Mutating an antibody Fv against a colicin transporter

Target, a colicin transporter or one domain of it: MFLWISGFLKGDVEDDSLKYELTVRPQFEALVMGCLGWKSLDESADGEWLLTDEQVQQIAIALNERLPTELDLFIGVRE

Starting Fv: VH: QVQLQQPGAELVKPGASVKLSCKASGYTFTNGLMHWVKQRPGHGLEWIGEILPLLGLTNYNEKIQKKATLTADKSSSTAFMQLSSLTSEDSAVYYCARVLETHVADVWGAGTTVTVSS VL: DILLTQSPAILSVSPGERVSFSCRASQSVYKYLHWYQQRTNGSPRLLIKYADELQSGIPSRFSGSGSGTDFTLSINSVESEDIANYYCQQNYAVPVTFGSGTKLEIK

Structure prediction before any mutation:
Amino acid sequence: MFLWISGFLKGDVEDDSLKYELTVRPQFEALVMGCLGWKSLDESADGEWLLTDEQVQQIAIALNERLPTELDLFIGVRE
Amino acid sequence: QVQLQQPGAELVKPGASVKLSCKASGYTFTNGLMHWVKQRPGHGLEWIGEILPLLGLTNYNEKIQKKATLTADKSSSTAFMQLSSLTSEDSAVYYCARVLETHVADVWGAGTTVTVSS
Amino acid sequence: DILLTQSPAILSVSPGERVSFSCRASQSVYKYLHWYQQRTNGSPRLLIKYADELQSGIPSRFSGSGSGTDFTLSINSVESEDIANYYCQQNYAVPVTFGSGTKLEIK
Repeated sequence: MFLWISGFLKGDVEDDSLKYELTVRPQFEALVMGCLGWKSLDESADGEWLLTDEQVQQIAIALNERLPTELDLFIGVRE
Repeated sequence: QVQLQQPGAELVKPGASVKLSCKASGYTFTNGLMHWVKQRPGHGLEWIGEILPLLGLTNYNEKIQKKATLTADKSSSTAFMQLSSLTSEDSAVYYCARVLETHVADVWGAGTTVTVSS
Repeated sequence: DILLTQSPAILSVSPGERVSFSCRASQSVYKYLHWYQQRTNGSPRLLIKYADELQSGIPSRFSGSGSGTDFTLSINSVESEDIANYYCQQNYAVPVTFGSGTKLEIK
């Protein structure tokens, strides 16, 4: 299991295809979960969760990654 | 020029606590992680944990009895590690190391030698 | 935890010889394997990141290779300033772990 970030176009648009993806390495799982207030992957990650602008900024710092703020970004667990 | 300044030595008694400092300069302190690493003679390098100074988030090596508490002071660009309930097994050199975009520790302090003696 | 096994414990070579340092991981770390040099009384110094990327400021006689579980650091012509301990380190997963080190001696 691992954390996965996905990005889609904002607003009410026809194009619902995936525009961005990022796999969170195990090294960063605890830091990213800290940004979300999650305690474990098993307890918190049921489905896809829309990130707030603040969460996007915090996660970008924790990962040392530039995240595309023009998209709606979701986080979830993948296998 | 990027630097991590650590005091050279600390002499402490068994059962006491010590707070080790790591002052960062030459880069934006909140733009990454600070790692702490222990080196005992004959035991190599052992990762203690990390702190994200911007948010105060920490992550520790769970295999090591938790003796360390990591904190950071953004206003002084200084990371701290407090070691508590010291025993002779805590005698070691303790390094701080910066981790930025490469996700690899590319700048290290000179280390603080902690000696626990009765 | 991901165990890193370094071999041999000691390498003893003449100046100008090629040497290789071995690091084996207990499970795949992909390319998240890094090499450090530590001289006597010195701090660790990053040499190679991500298995094969030479760190800025490191002499080109150093190189790295490997992926997954088997990794090699090489010095193609050893110089006297290369006397040090060499450690591999993985940061694929927490806890970050280091190998036990290989000491390089010059005859």

The site comprises target helix residues P26, Q27, F28, A30, L31, G34, C35, Q58, I61 and A62, and loop residues R25, N64, E65 and R66. Antibody residues are marked VH or VL and numbered sequentially along each chain; unmarked residues are the target's. All structures and outcomes here are computed predictions, not laboratory measurements. Each step mutates the parent, the best design so far.

The first step is VL Y32K, replacing a CDR-L1 tyrosine that lies against R25. Modelled with the target, the variant seems a weaker binder. It has no reliable pose, but a lysine beside an arginine plausibly brings repulsion.

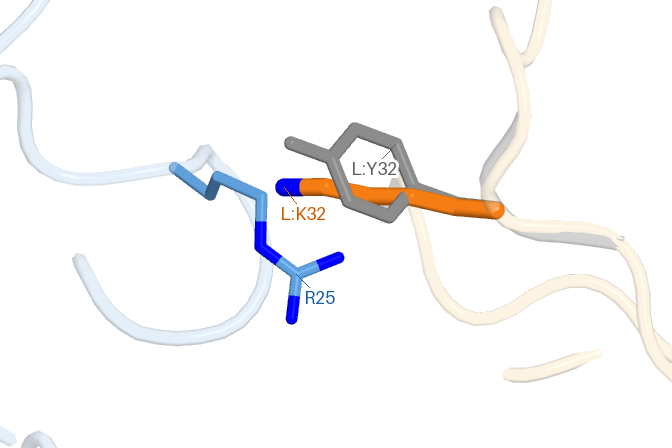
VL Y32K near R25, laid onto the parent's pose, with old side chain gray, new orange and target residues blue. In every panel, a dashed line is a polar contact in that particular model; the discussion ignores those that don't recur across predictions.

VH L52P replaces a CDR-H2 leucine resting on A62. It would seem to lower predicted affinity. The placement becomes uncertain; proline may both shorten the hydrophobic reach and strain the loop.

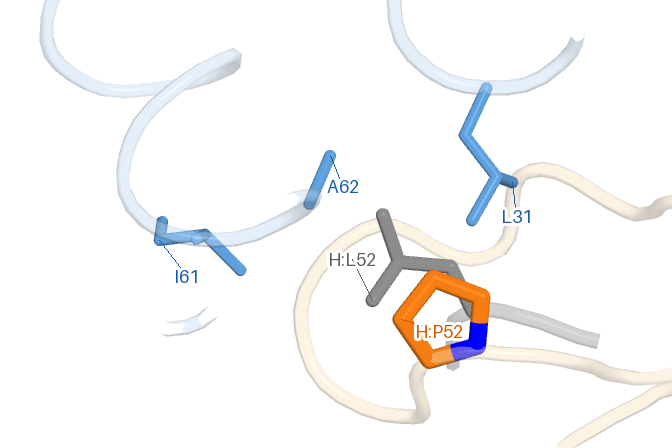
VH L52P with L31, I61 and A62.

VH H103K changes a CDR-H3 histidine that touches F28 and hydrogen-bonds to R25 and the L63 backbone. Predicted binding is on par with the parent's, so the parent stays. The lysine touches F28 and N64 and forms a salt bridge with E65, but its charge sits near R25, which may cancel the benefit.

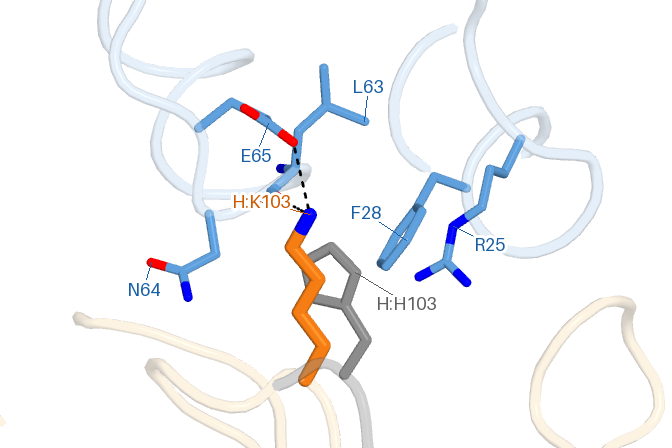
VH H103K with R25, F28, L63, N64 and E65.

VH E50Q+L57I alters two CDR-H2 residues: the glutamate grazes Q27 and L31, and the leucine covers G34. Next to the parent, the variant is predicted to bind worse. With no dependable pose, the lost charge and the altered branching cannot be told apart as causes.

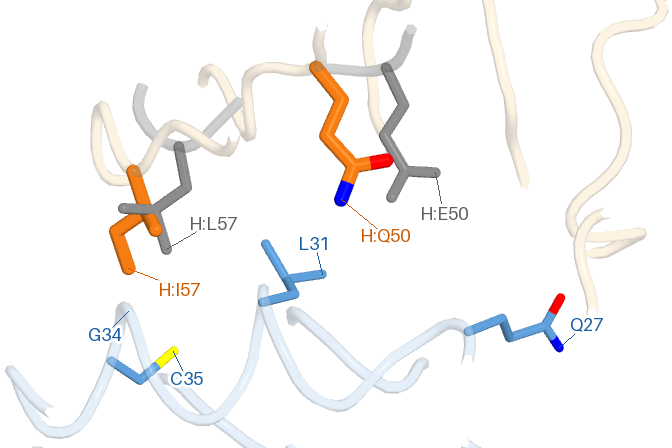
VH E50Q+L57I with Q27, L31, G34 and C35.

VL Y32F removes the hydroxyl from the tyrosine beside R25. Computed affinity decreases. The pose is again unresolved, but with lysine also faring worse, the position seems to need both the ring and its hydroxyl.

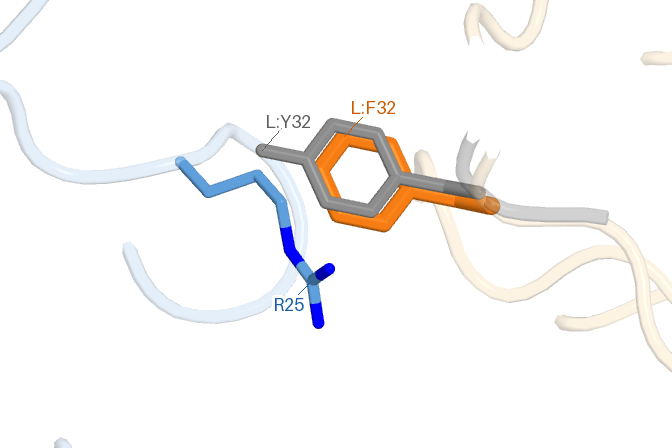
VL Y32F with R25.

VL N91D changes a CDR-L3 asparagine that touches Q27 and has a backbone hydrogen bond to R25. Calculations indicate that it favors complex formation, and it becomes the parent. The aspartate keeps that bond and adds a salt bridge with R25, the likely source of the gain. Elsewhere, VH L54 shifts from I61 to Q58, VH L55 reaches C35, and VH H103 leaves F28.

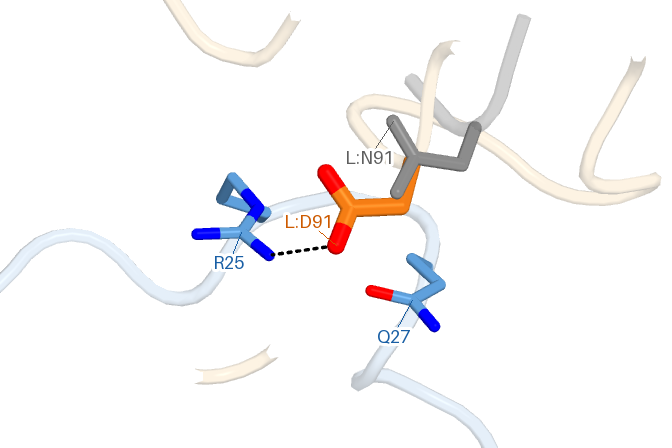
VL N91D with R25 and Q27.

In VH L55R+H103L, the leucine being replaced lies against C35 and Q58, while the histidine now hydrogen-bonds to E65 and the backbone of L63 and N64. The modelled variant appears to be a weaker binder. No trustworthy pose emerges. A charge in a leucine's place could be responsible, but neither mutation is isolated.

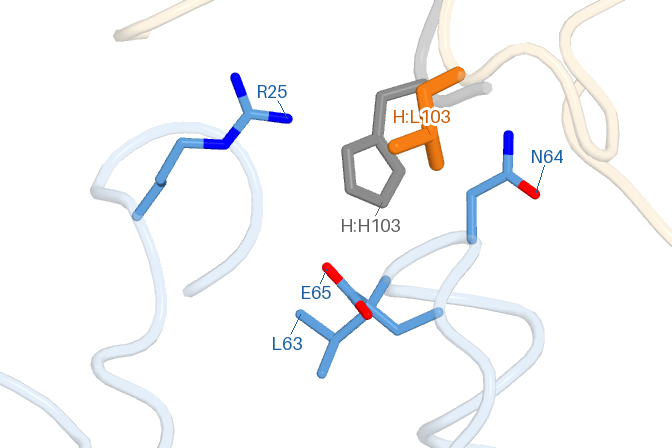
VH H103L with R25, L63, N64 and E65.

VH H103P+D106E changes the same histidine, along with a CDR-H3 aspartate that has no lasting target contact. The pair seems to raise predicted affinity and is carried forward. Neither new residue holds a contact, so contacts do not explain the gain. A change in loop shape is possible, and the credit cannot be divided.

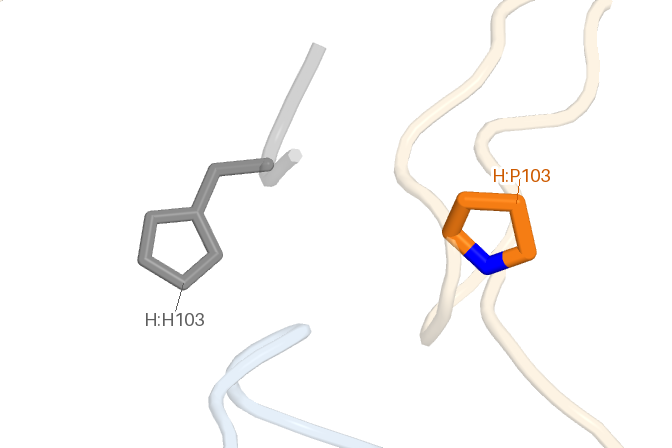
VH H103P, with the old binder laid onto the new pose and no target residue near enough to draw.

VL V94L enlarges a CDR-L3 valine that touches Q27. Computed binding matches the parent's, and the valine stays. Leucine also meets Q27, while a hydrogen bond from VH E50 to Q27 and a contact from VL Y92 to R25 disappear. The extra bulk seems to buy nothing overall.

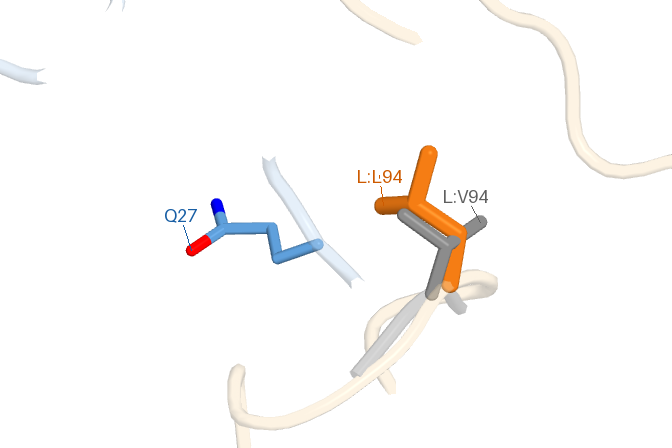
VL V94L with Q27.

VL Q55N shortens a CDR-L2 glutamine that makes no consistent target contact. The variant is predicted to bind as well as the parent and is not kept. Asparagine is equally uninvolved, which probably explains the tie.

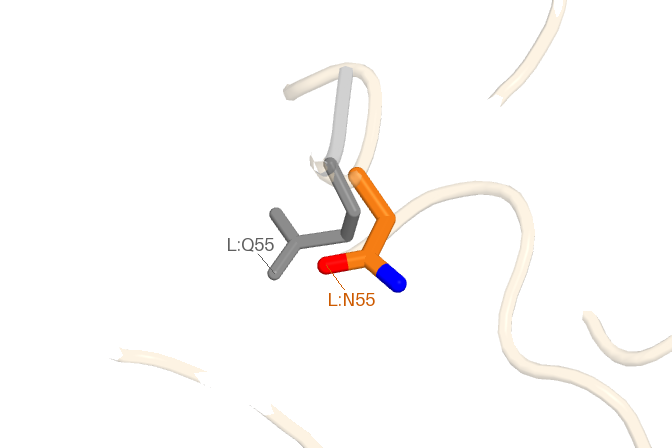
VL Q55N, with no target residue near enough to draw.

VL V96L lengthens a CDR-L3 valine that only brushes Q27. Predicted affinity increases, making this the parent. Leucine settles against Q27, and VH L57 gains a contact with L31. The longer side chain probably fills space that valine leaves open.

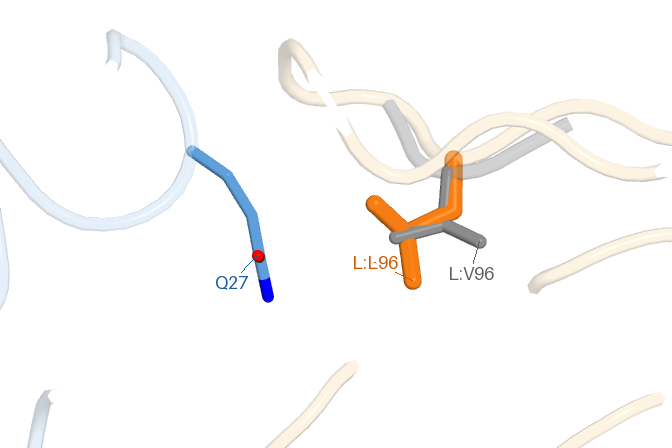
VL V96L with Q27.

VH L100H + VL V94K replaces a CDR-H3 leucine that skims N64 and the valine next to Q27. Calculations indicate that the pair disfavors complex formation. Histidine meets N64 and lysine hydrogen-bonds to the Q27 backbone, but VH L33 loses F28, VH L57 loses L31, and VH E50 loses its bond to Q27. These losses may outweigh the new contacts, whichever mutation causes them.

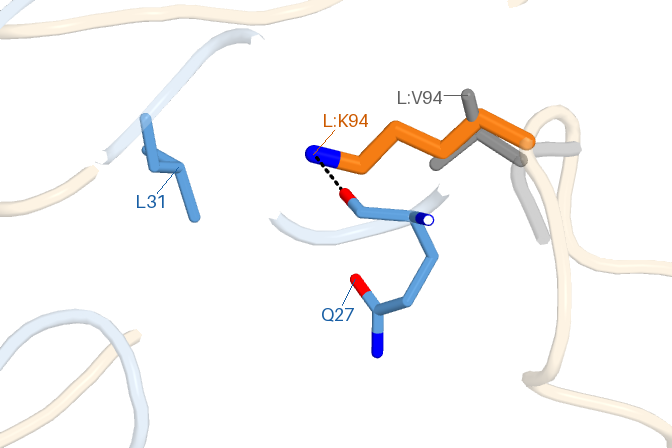
VL V94K with Q27 and L31.

VL Y92W swaps a CDR-L3 tyrosine that lies over R25 and P26 and shares a backbone-to-backbone hydrogen bond with Q27. In the modelled complex it seems no different as a binder, so tyrosine stays. Tryptophan makes the same contacts, suggesting that either ring serves.

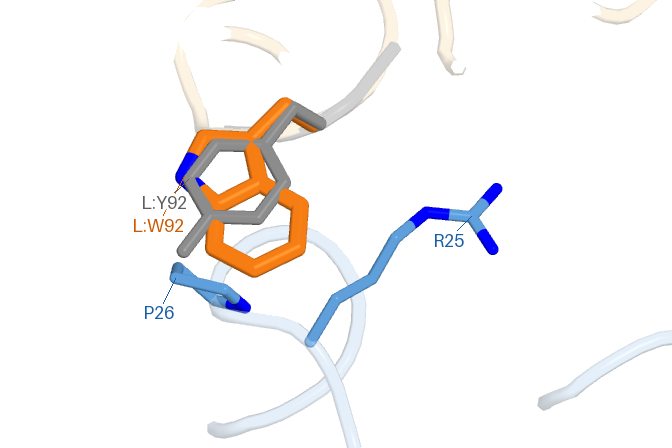
VL Y92W with R25 and P26.

VH T28D changes a CDR-H1 threonine with no persistent target contact. It would seem to leave predicted affinity where it was, and is set aside. The aspartate finds no partner either, and VH L57 loses L31 at no evident cost.

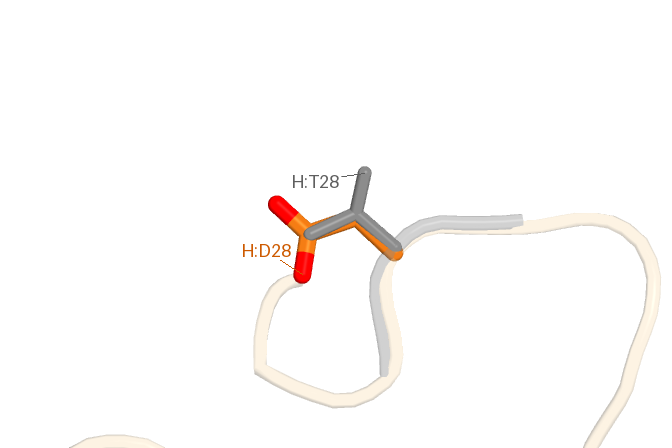
VH T28D, with no target residue near enough to draw.

VH T30L+L33F alters CDR-H1, where the threonine just reaches I61 and the leucine sits against F28 and L31. Predicted binding is far weaker than the parent's. The complex cannot be placed with confidence. Phenylalanine may crowd a snug hydrophobic contact, though the change at VH 30 could contribute.

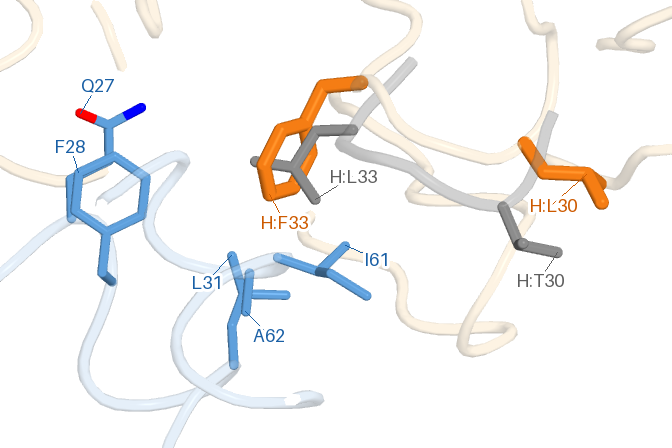
VH T30L+L33F with Q27, F28, L31, I61 and A62.

VH L100A + VL Y92W trims the leucine that skims N64 and again replaces the tyrosine over R25 and P26. The variant is expected to bind as well as the parent, which is retained. Tryptophan preserves the ring's contacts, the backbones of VH A100 and VH E101 hydrogen-bond to N64, and VH L57 loses L31. Since VL Y92W alone is neutral, the VH L100 side chain appears dispensable.

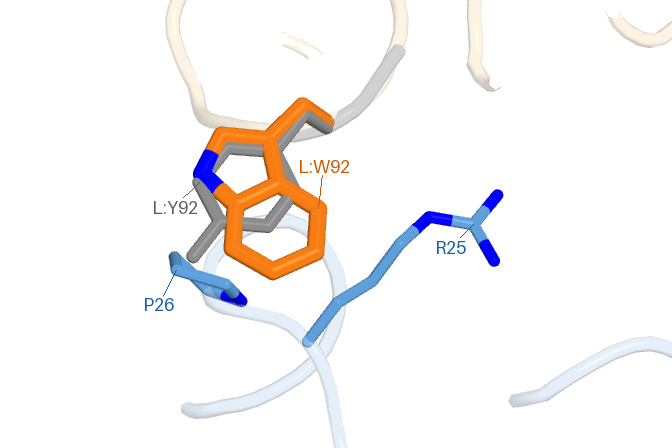
VL Y92W with R25 and P26.

VH T30Y enlarges the threonine at the fringe of I61. Computed affinity decreases. Tyrosine makes only the same glancing contact, so the contacts do not account for the drop. Both variants with a larger residue here fare worse, hinting that bulk is unwelcome.

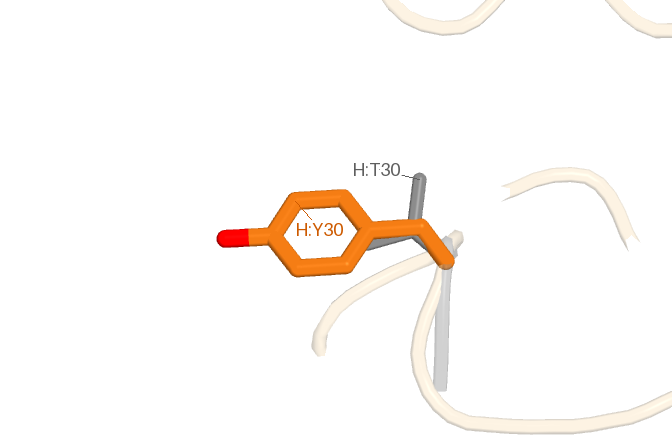
VH T30Y, with no target residue near enough to draw.

VH L55R + VL Y92R replaces the leucine against C35 and Q58 and the tyrosine over R25 and P26. Calculations indicate that this disfavors binding. VH R55 hydrogen-bonds to Q58 and the C35 backbone. VL R92 keeps P26 and the backbone bond to Q27 but loses R25, perhaps through repulsion, and VH L57 loses L31. VH L55R appears in both this and an earlier weaker variant, but never alone.

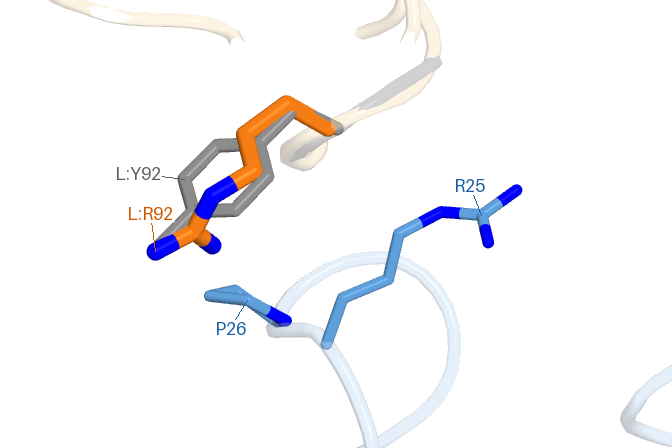
VL Y92R with R25 and P26.

The best design overall carries VH H103P+D106E and VL N91D+V96L. It is predicted to bind far better than the starting Fv, with moderate confidence in the modelled interface.

Final Fv: VH: QVQLQQPGAELVKPGASVKLSCKASGYTFTNGLMHWVKQRPGHGLEWIGEILPLLGLTNYNEKIQKKATLTADKSSSTAFMQLSSLTSEDSAVYYCARVLETPVAEVWGAGTTVTVSS VL: DILLTQSPAILSVSPGERVSFSCRASQSVYKYLHWYQQRTNGSPRLLIKYADELQSGIPSRFSGSGSGTDFTLSINSVESEDIANYYCQQDYAVPLTFGSGTKLEIK

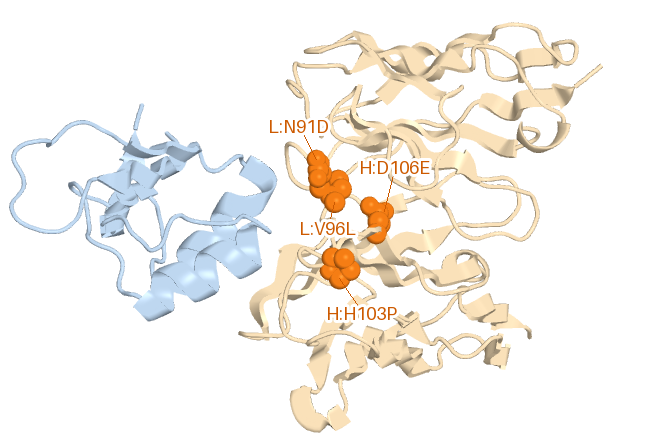
The final complex, with target pale blue, binder pale orange and side chains that differ from the start as orange spheres.

The predictions favor a binder that surrounds R25 with an acid at VL 91, tyrosine at VL 32, and tyrosine or tryptophan at VL 92. Q27 is best served by leucine at VL 96, valine or leucine at VL 94, and hydrogen bonds from VH E50 and the VL 92 backbone. Leucines at VH 33, 52, 54, 55 and 57 cover the helical surface of F28, L31, G34, C35, Q58 and A62, and no variant changing any of them improves predicted binding. In CDR-H3, VH E101 forms a salt bridge with R66, and VH P103 with VH E106 is favored as a pair, for reasons the contacts leave open.

The predictions argue against positive charge near R25, proline at VH 52 and bulk at VH 30. Less certainly, since these appear only in pairs, they discourage phenylalanine at VH 33, arginine at VH 55 and lysine at VL 94. New hydrogen bonds alone do not ensure a predicted gain, particularly when existing hydrophobic contacts are lost.